The nanobody covered a largely nonpolar surface on a rhodanese domain-containing protein from Sulfolobaceae. There a loop rich in small and aliphatic residues ran beside helical segments bearing tyrosines, leucines and a histidine, with a few charged side chains nearby. All structures and binding outcomes described here came from a structure prediction model, and none was measured experimentally.

Target sequence: MTQVIESYSSPFYKNIIDLPPSMVRKLWKSGKIMILDIRTPQEYEEHHIPGAILAPLDYLEHLTELFEDKEVAVVCEHGNRARYATYGMPHLYKKRAYYMIGGMALWMCLPVA

Starting nanobody sequence: DVQLVESGGGVVQPGGSLRLSCVASGYTVPTMINGWYRQAPGKEREKVAHIFDGGQILYADSAKGRFTISRDESKNTVYLQMNSLRPEDTAAYYCRALLYSSVESYWGQGTLVTVSS

Folding the sequences together gives this model.
Amino acid sequence: MTQVIESYSSPFYKNIIDLPPSMVRKLWKSGKIMILDIRTPQEYEEHHIPGAILAPLDYLEHLTELFEDKEVAVVCEHGNRARYATYGMPHLYKKRAYYMIGGMALWMCLPVA
Amino acid sequence: DVQLVESGGGVVQPGGSLRLSCVASGYTVPTMINGWYRQAPGKEREKVAHIFDGGQILYADSAKGRFTISRDESKNTVYLQMNSLRPEDTAAYYCRALLYSSVESYWGQGTLVTVSS
């Protein structure tokens, strides 16, 4: 039986953690993280997490210097773009990056706190 | 097309304040990020502060708590209020504009800030 643990010990993956929207909201409300909304400008204009930074996926690499020293939660609509932007591009993050599971679709399902 | 002109630099004693201005022209923008950078002699240019189209603001750690970025859309001007200045803040300060749609950055020619006793 083959152990897969070594494939996940890369230094790049150590900085990336999956979180559900409820946990992202707790960290965001505490002021400890910045939300990077990697959706399109149109998606962002229709609704977004208050205070989230619009950083569209197509431009994300050009914007990395702006957030490389910040802990961030990476958010898209359903989670697919954000998974690519974190686990597919781990070199963008010098500090902790949170992949928000389920994106804005699940965020919008959170009970009012 | 896009032109950025900085002003407000000068010589100030430690603990003093300066307000930098960056007047922009030549753009009709649905989306743009404005920022300030600085370059001390012999050092790499570094970010200081950015303000996004929606009003969200990011500061470099060295600026946080001392510097404030703002803009006045009616004057097409971006400001950097610098308080509690230190000798290590001595640098040429540059205004930057980044358009999302083209990923192009535009830079001003810079304004010099010297902090010395």

Residues were numbered sequentially along each chain, without an antibody numbering scheme. Each variant was made from, and compared with, the parent sequence, meaning the best design up to that point.

## H50→W

H50→W in CDR2 was strongly disfavored by the calculation. The histidine had rested against target L66, whereas the tryptophan variant could not be placed reliably on the target. The larger ring system probably lacked room beside that leucine.

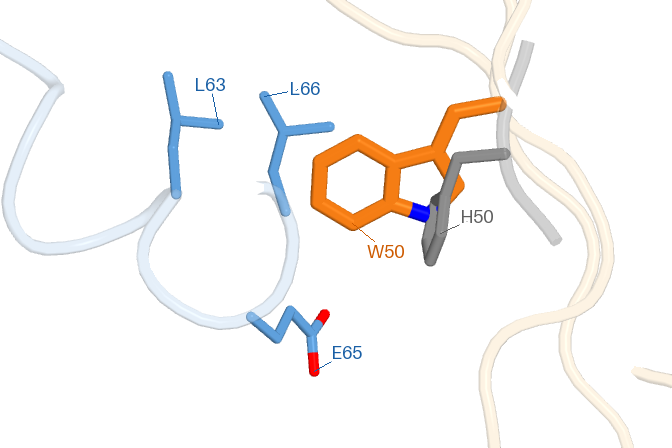
H50→W near target L63, E65 and L66, with the old side chain gray, the new one orange and target residues blue. The close-ups each come from a single predicted structure, whose polar contacts are dashed; some don't hold up in repeat predictions, and the text doesn't count them.

## Y100→L

With Y100→L in CDR3, predicted affinity fell. The tyrosine had lain against target L54, P56 and Y59 and hydrogen-bonded to the L54 backbone. No dependable binding arrangement emerged for leucine, which is nonpolar but offers neither a flat ring nor a hydroxyl.

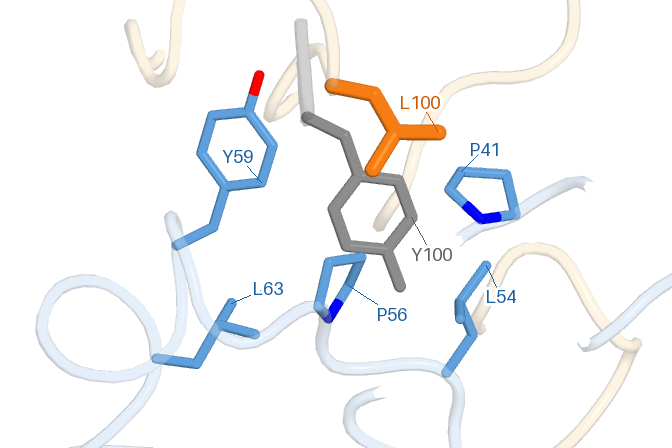
Y100→L with target P41, L54, P56, Y59 and L63.

## S101→E

Computed binding went down with S101→E in CDR3. The serine had only grazed target Y59, and the glutamate variant had no well-defined position on the target, so the contacts left the loss unexplained.

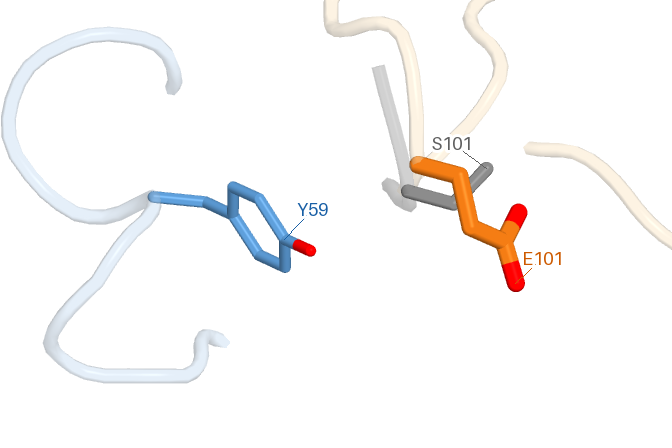
S101→E beside target Y59.

## L58→F

The CDR2 variant L58→F was predicted to bind much more weakly. Leucine had fitted against target M34 and L66, but phenylalanine yielded no convincing complex. Both are hydrophobic, which suggested that size and shape mattered here.

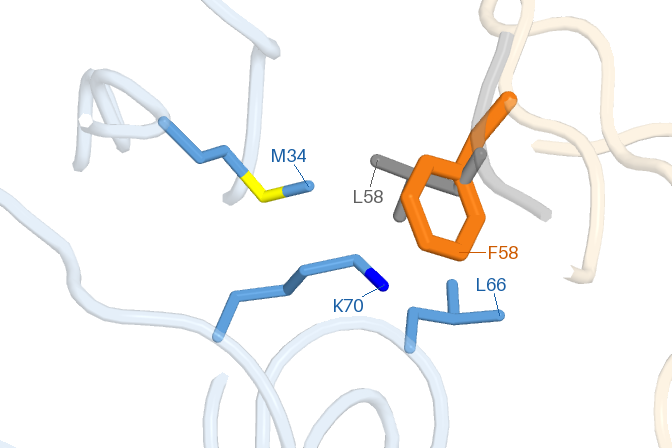
L58→F with target M34, L66 and K70.

## D53→W

Predicted affinity rose with D53→W in CDR2, and this variant became the parent sequence. The aspartate had made no lasting contact, while tryptophan reached target P41, Y44, E45 and L54. Covering this patch with a broad ring apparently outweighed the loss of packing between binder Y100 and target Y59.

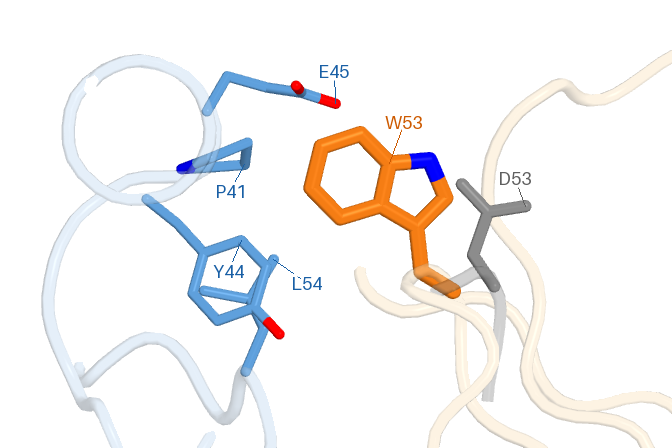
D53→W with target P41, Y44, E45 and L54.

## Q56→A

Q56→A in CDR2 was strongly favored by the calculation and was carried forward with W53. Glutamine had stretched along target G51, A52 and I53; alanine touched only I53. Meanwhile, binder Y100 regained its packing against target Y59, and the backbones of binder Y100 and S102 formed hydrogen bonds to target H62. A smaller side chain in CDR2 may have let CDR3 settle more closely.

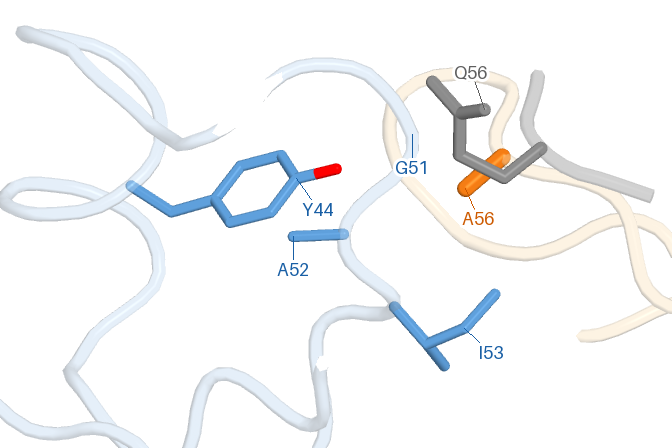
Q56→A with target Y44, G51, A52 and I53.

## I33→V

I33→V in CDR1 was expected to reduce affinity. Isoleucine had spanned target L63 and L66, while valine, one carbon smaller, reached only L66. Binder M32 picked up contacts with target Y59 and L63, but binder W53 and L58 each lost some packing, and the exchange seemed a poor one in this setting.

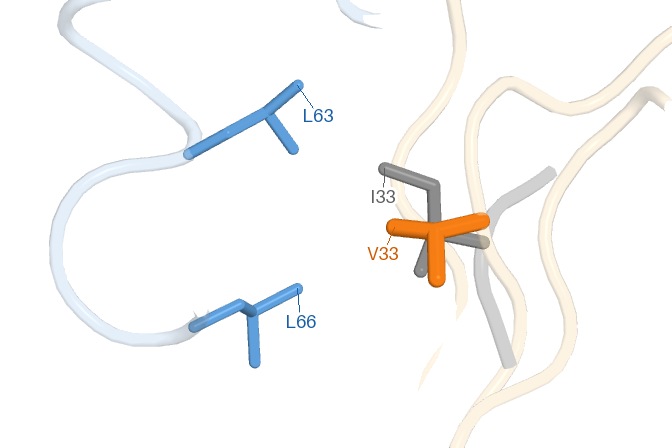
I33→V beside target L63 and L66.

## R96→Y + S101→W

Computed binding went down sharply with R96→Y + S101→W, both in CDR3. The arginine's salt bridge to target E65 disappeared, and tyrosine found no stable partner. Tryptophan added target P41 and P56 to the serine's contact with Y59, but neighboring binder Y100 lost its hold on target Y59 and H62. Either edit could have been responsible.

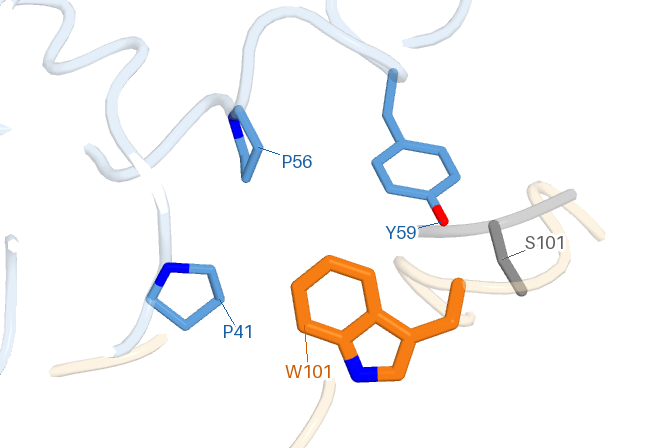
S101→W with target P41, P56 and Y59.

## I57→T

I57→T in CDR2 left predicted affinity essentially unchanged and was not kept. Both side chains merely brushed target I53, so the added polarity probably mattered little. Binder L58 lost its contact with target F67 at no evident cost.

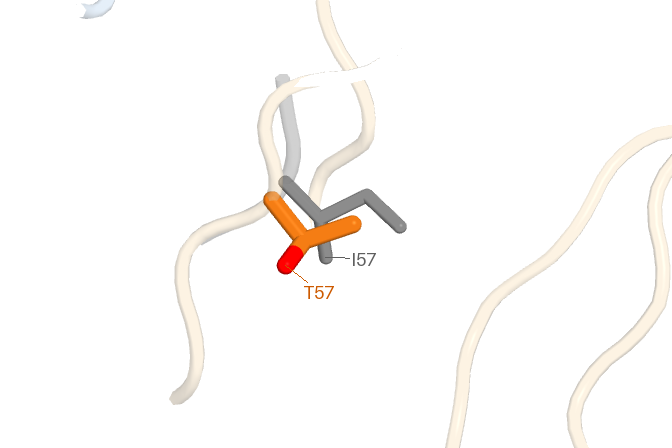
I57→T, with no target residue close enough to be drawn.

## Y100→N

Predicted affinity fell steeply with Y100→N. Tyrosine had hydrogen-bonded to the target L54 backbone, packed against target P56, Y59 and L63, and bonded through its own backbone to target H62. Asparagine kept only a glancing contact with Y59. Together with the leucine variant, this suggested that the site called for both the ring and the long reach of tyrosine's hydroxyl.

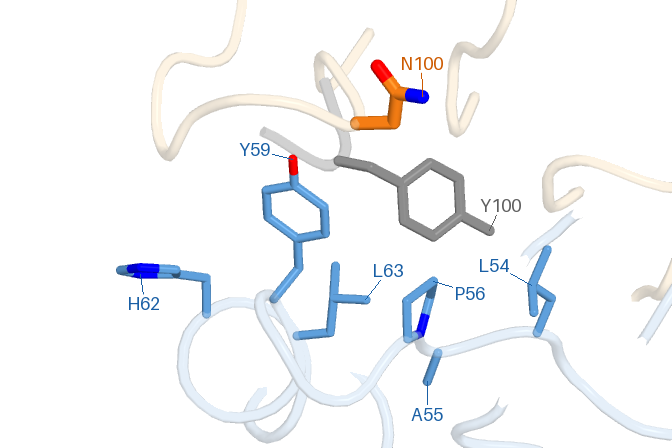
Y100→N with target L54, A55, P56, Y59, H62 and L63.

## L58→Q + S101→V

The calculation strongly disfavored L58→Q + S101→V. Leucine's packing against target M34, F67 and K70 gave way to faint glutamine contacts, and valine met target Y59 more loosely than serine had. Target K70 also lost a hydrogen bond to the binder's own Y59 backbone and a salt bridge to binder D61. A polar amide plausibly suited this greasy patch poorly, although the two edits were not separated.

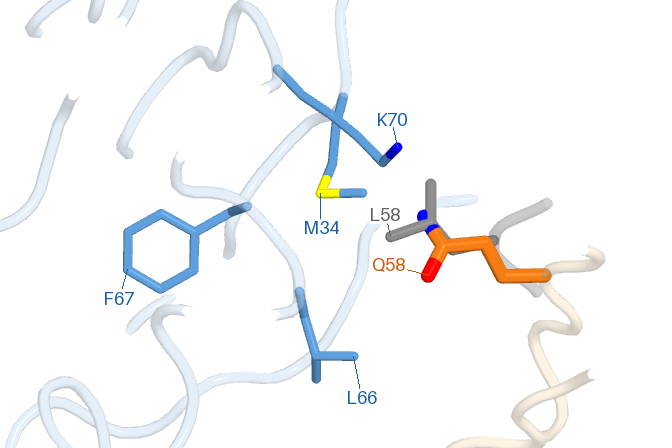
L58→Q with target M34, L66, F67 and K70.

## F52→I

F52→I in CDR2 was expected to reduce affinity greatly. Isoleucine still touched target I53 and L66, but the nanobody shifted, and binder W53, A56 and L58 parted from target Y44, I53 and F67, respectively. New contacts between binder Y37 and target E65 did not compensate. The phenyl ring may have set the seating of the whole loop.

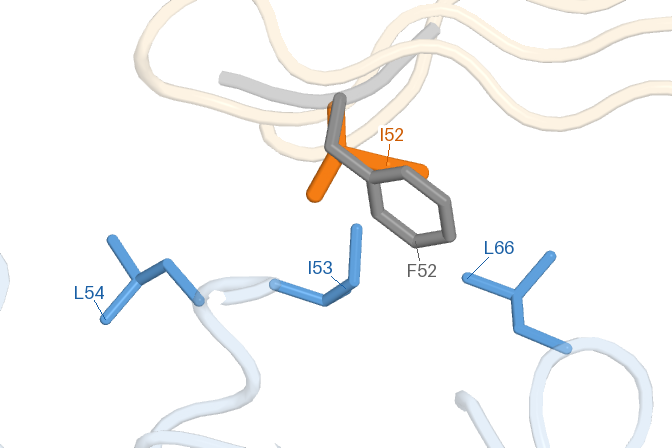
F52→I with target I53, L54 and L66.

## L99→H

Computed binding held about level with L99→H in CDR3, and the parent sequence was retained. Leucine had skimmed target H62, whereas histidine formed a backbone hydrogen bond to it. Any benefit may have been offset by binder L98 losing contact with target L63.

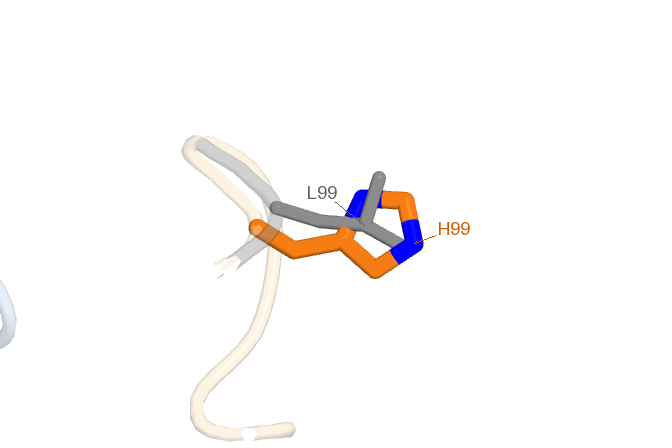
L99→H, with no target residue near enough to appear.

## R96→Y + L99→H

The variant R96→Y + L99→H was predicted to bind far more weakly. Neither new residue held a steady contact, the salt bridge to target E65 was gone, and binder Y100 and S102 lost their backbone hydrogen bonds to target H62. Because L99→H alone had been neutral, the likely cause was the removal of arginine, whose positive charge tyrosine could not replace.

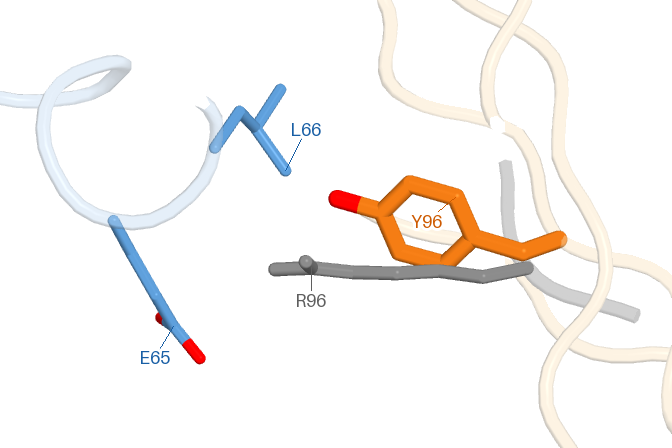
R96→Y beside target E65 and L66.

## L58→F + S101→V

With L58→F + S101→V, predicted affinity fell markedly. Phenylalanine kept leucine's contact with target M34 but traded F67 and K70 for I53, while valine scarcely met target Y59. Binder Y59 and D61 again lost their polar links to target K70. The earlier result for L58→F alone made the ring a likely contributor, though valine's share remained unknown.

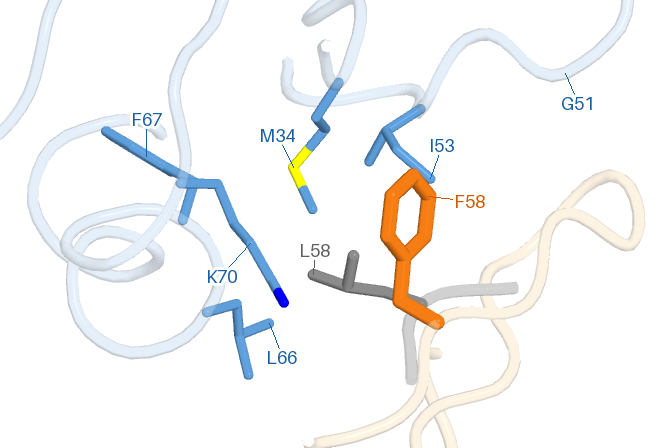
L58→F with target M34, I53, L66, F67 and K70.

## W53→M + A56→Y

W53→M + A56→Y in CDR2 was heavily disfavored by the calculation. Methionine retained target E45 and L54 but gave up P41 and Y44. Tyrosine added target G51 to alanine's contact with I53, while binder L58 came away from target F67 and K70. Reduced coverage at binder position 53, crowding at 56, or both could have accounted for the loss.

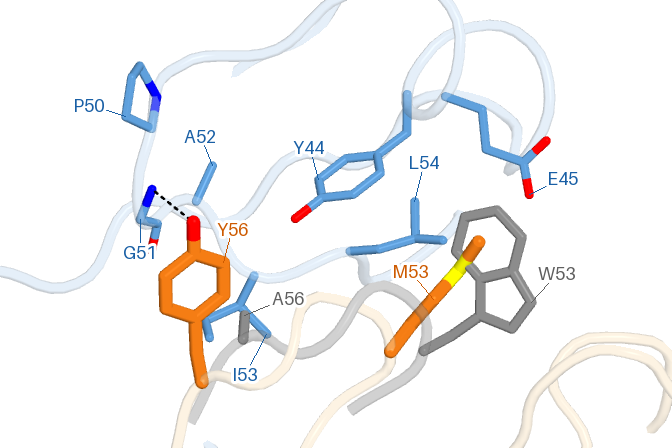
W53→M + A56→Y with target Y44, E45 and the stretch from P50 to L54.

## I33→V + V103→G

Computed binding went up substantially with I33→V + V103→G, and both edits were kept. Binder V33 again touched target L66 without reaching L63, and glycine in CDR3 only grazed target H62, where valine had packed. Binder W53 exchanged target Y44 and E45 for Y59, and binder K47 lost its salt bridge to target D69.

Since I33→V alone had been disfavored in the same parent sequence, the gain pointed to V103→G, by itself or in combination. The contacts offered no clear explanation, though glycine may have allowed CDR3 a more comfortable conformation.

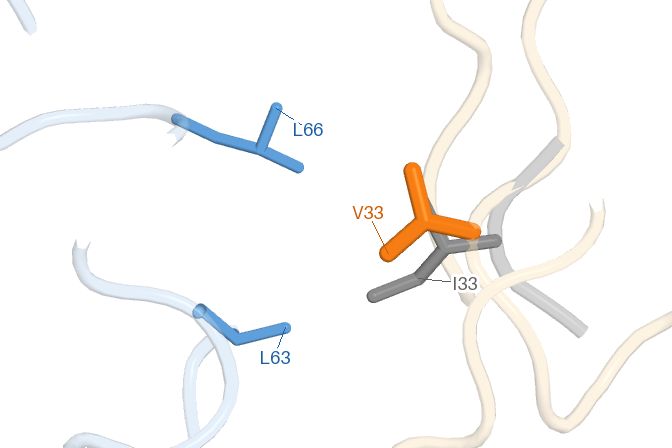
I33→V with target L63 and L66.

## The resulting design

The best design overall carried I33→V + D53→W + Q56→A + V103→G. It had a confidently modelled interface and was predicted to bind much more tightly than the starting nanobody.

Final sequence: DVQLVESGGGVVQPGGSLRLSCVASGYTVPTMVNGWYRQAPGKEREKVAHIFWGGAILYADSAKGRFTISRDESKNTVYLQMNSLRPEDTAAYYCRALLYSSGESYWGQGTLVTVSS

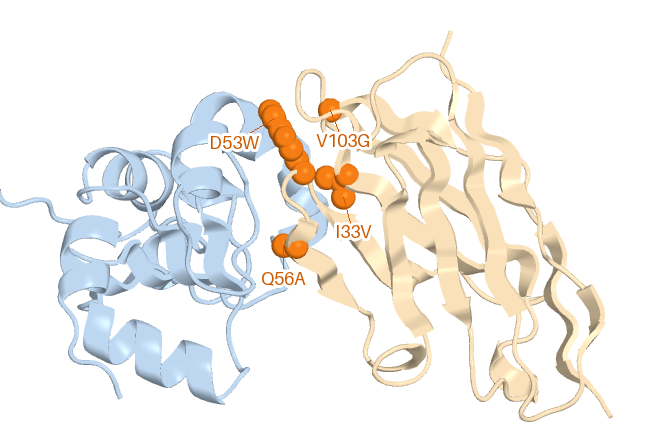
The whole final complex, with the target pale blue, the binder pale orange and the side chains that differ from the start as orange spheres.

The predictions favored a close-fitting, largely hydrophobic center, with binder V33, H50, F52 and L98 gathered around target L66, and F52 also reaching target I53. Around it, they favored a broad aromatic side chain at binder position 53 over target P41, L54 and Y59, and leucine at 58 against target M34. Tyrosine at 100 supplied both packing and a hydrogen bond to the target L54 backbone, while arginine at 96 paired with target E65. Small residues were preferred at binder position 56 and, at least alongside V33, at 103.

The calculation argued against larger side chains at binder positions 50 and 58, nonaromatic replacements at 52 and 100, glutamate at 101 and, most likely, loss of the positive charge at 96. Positions 57 and 99 each tolerated a more polar residue without a predicted gain.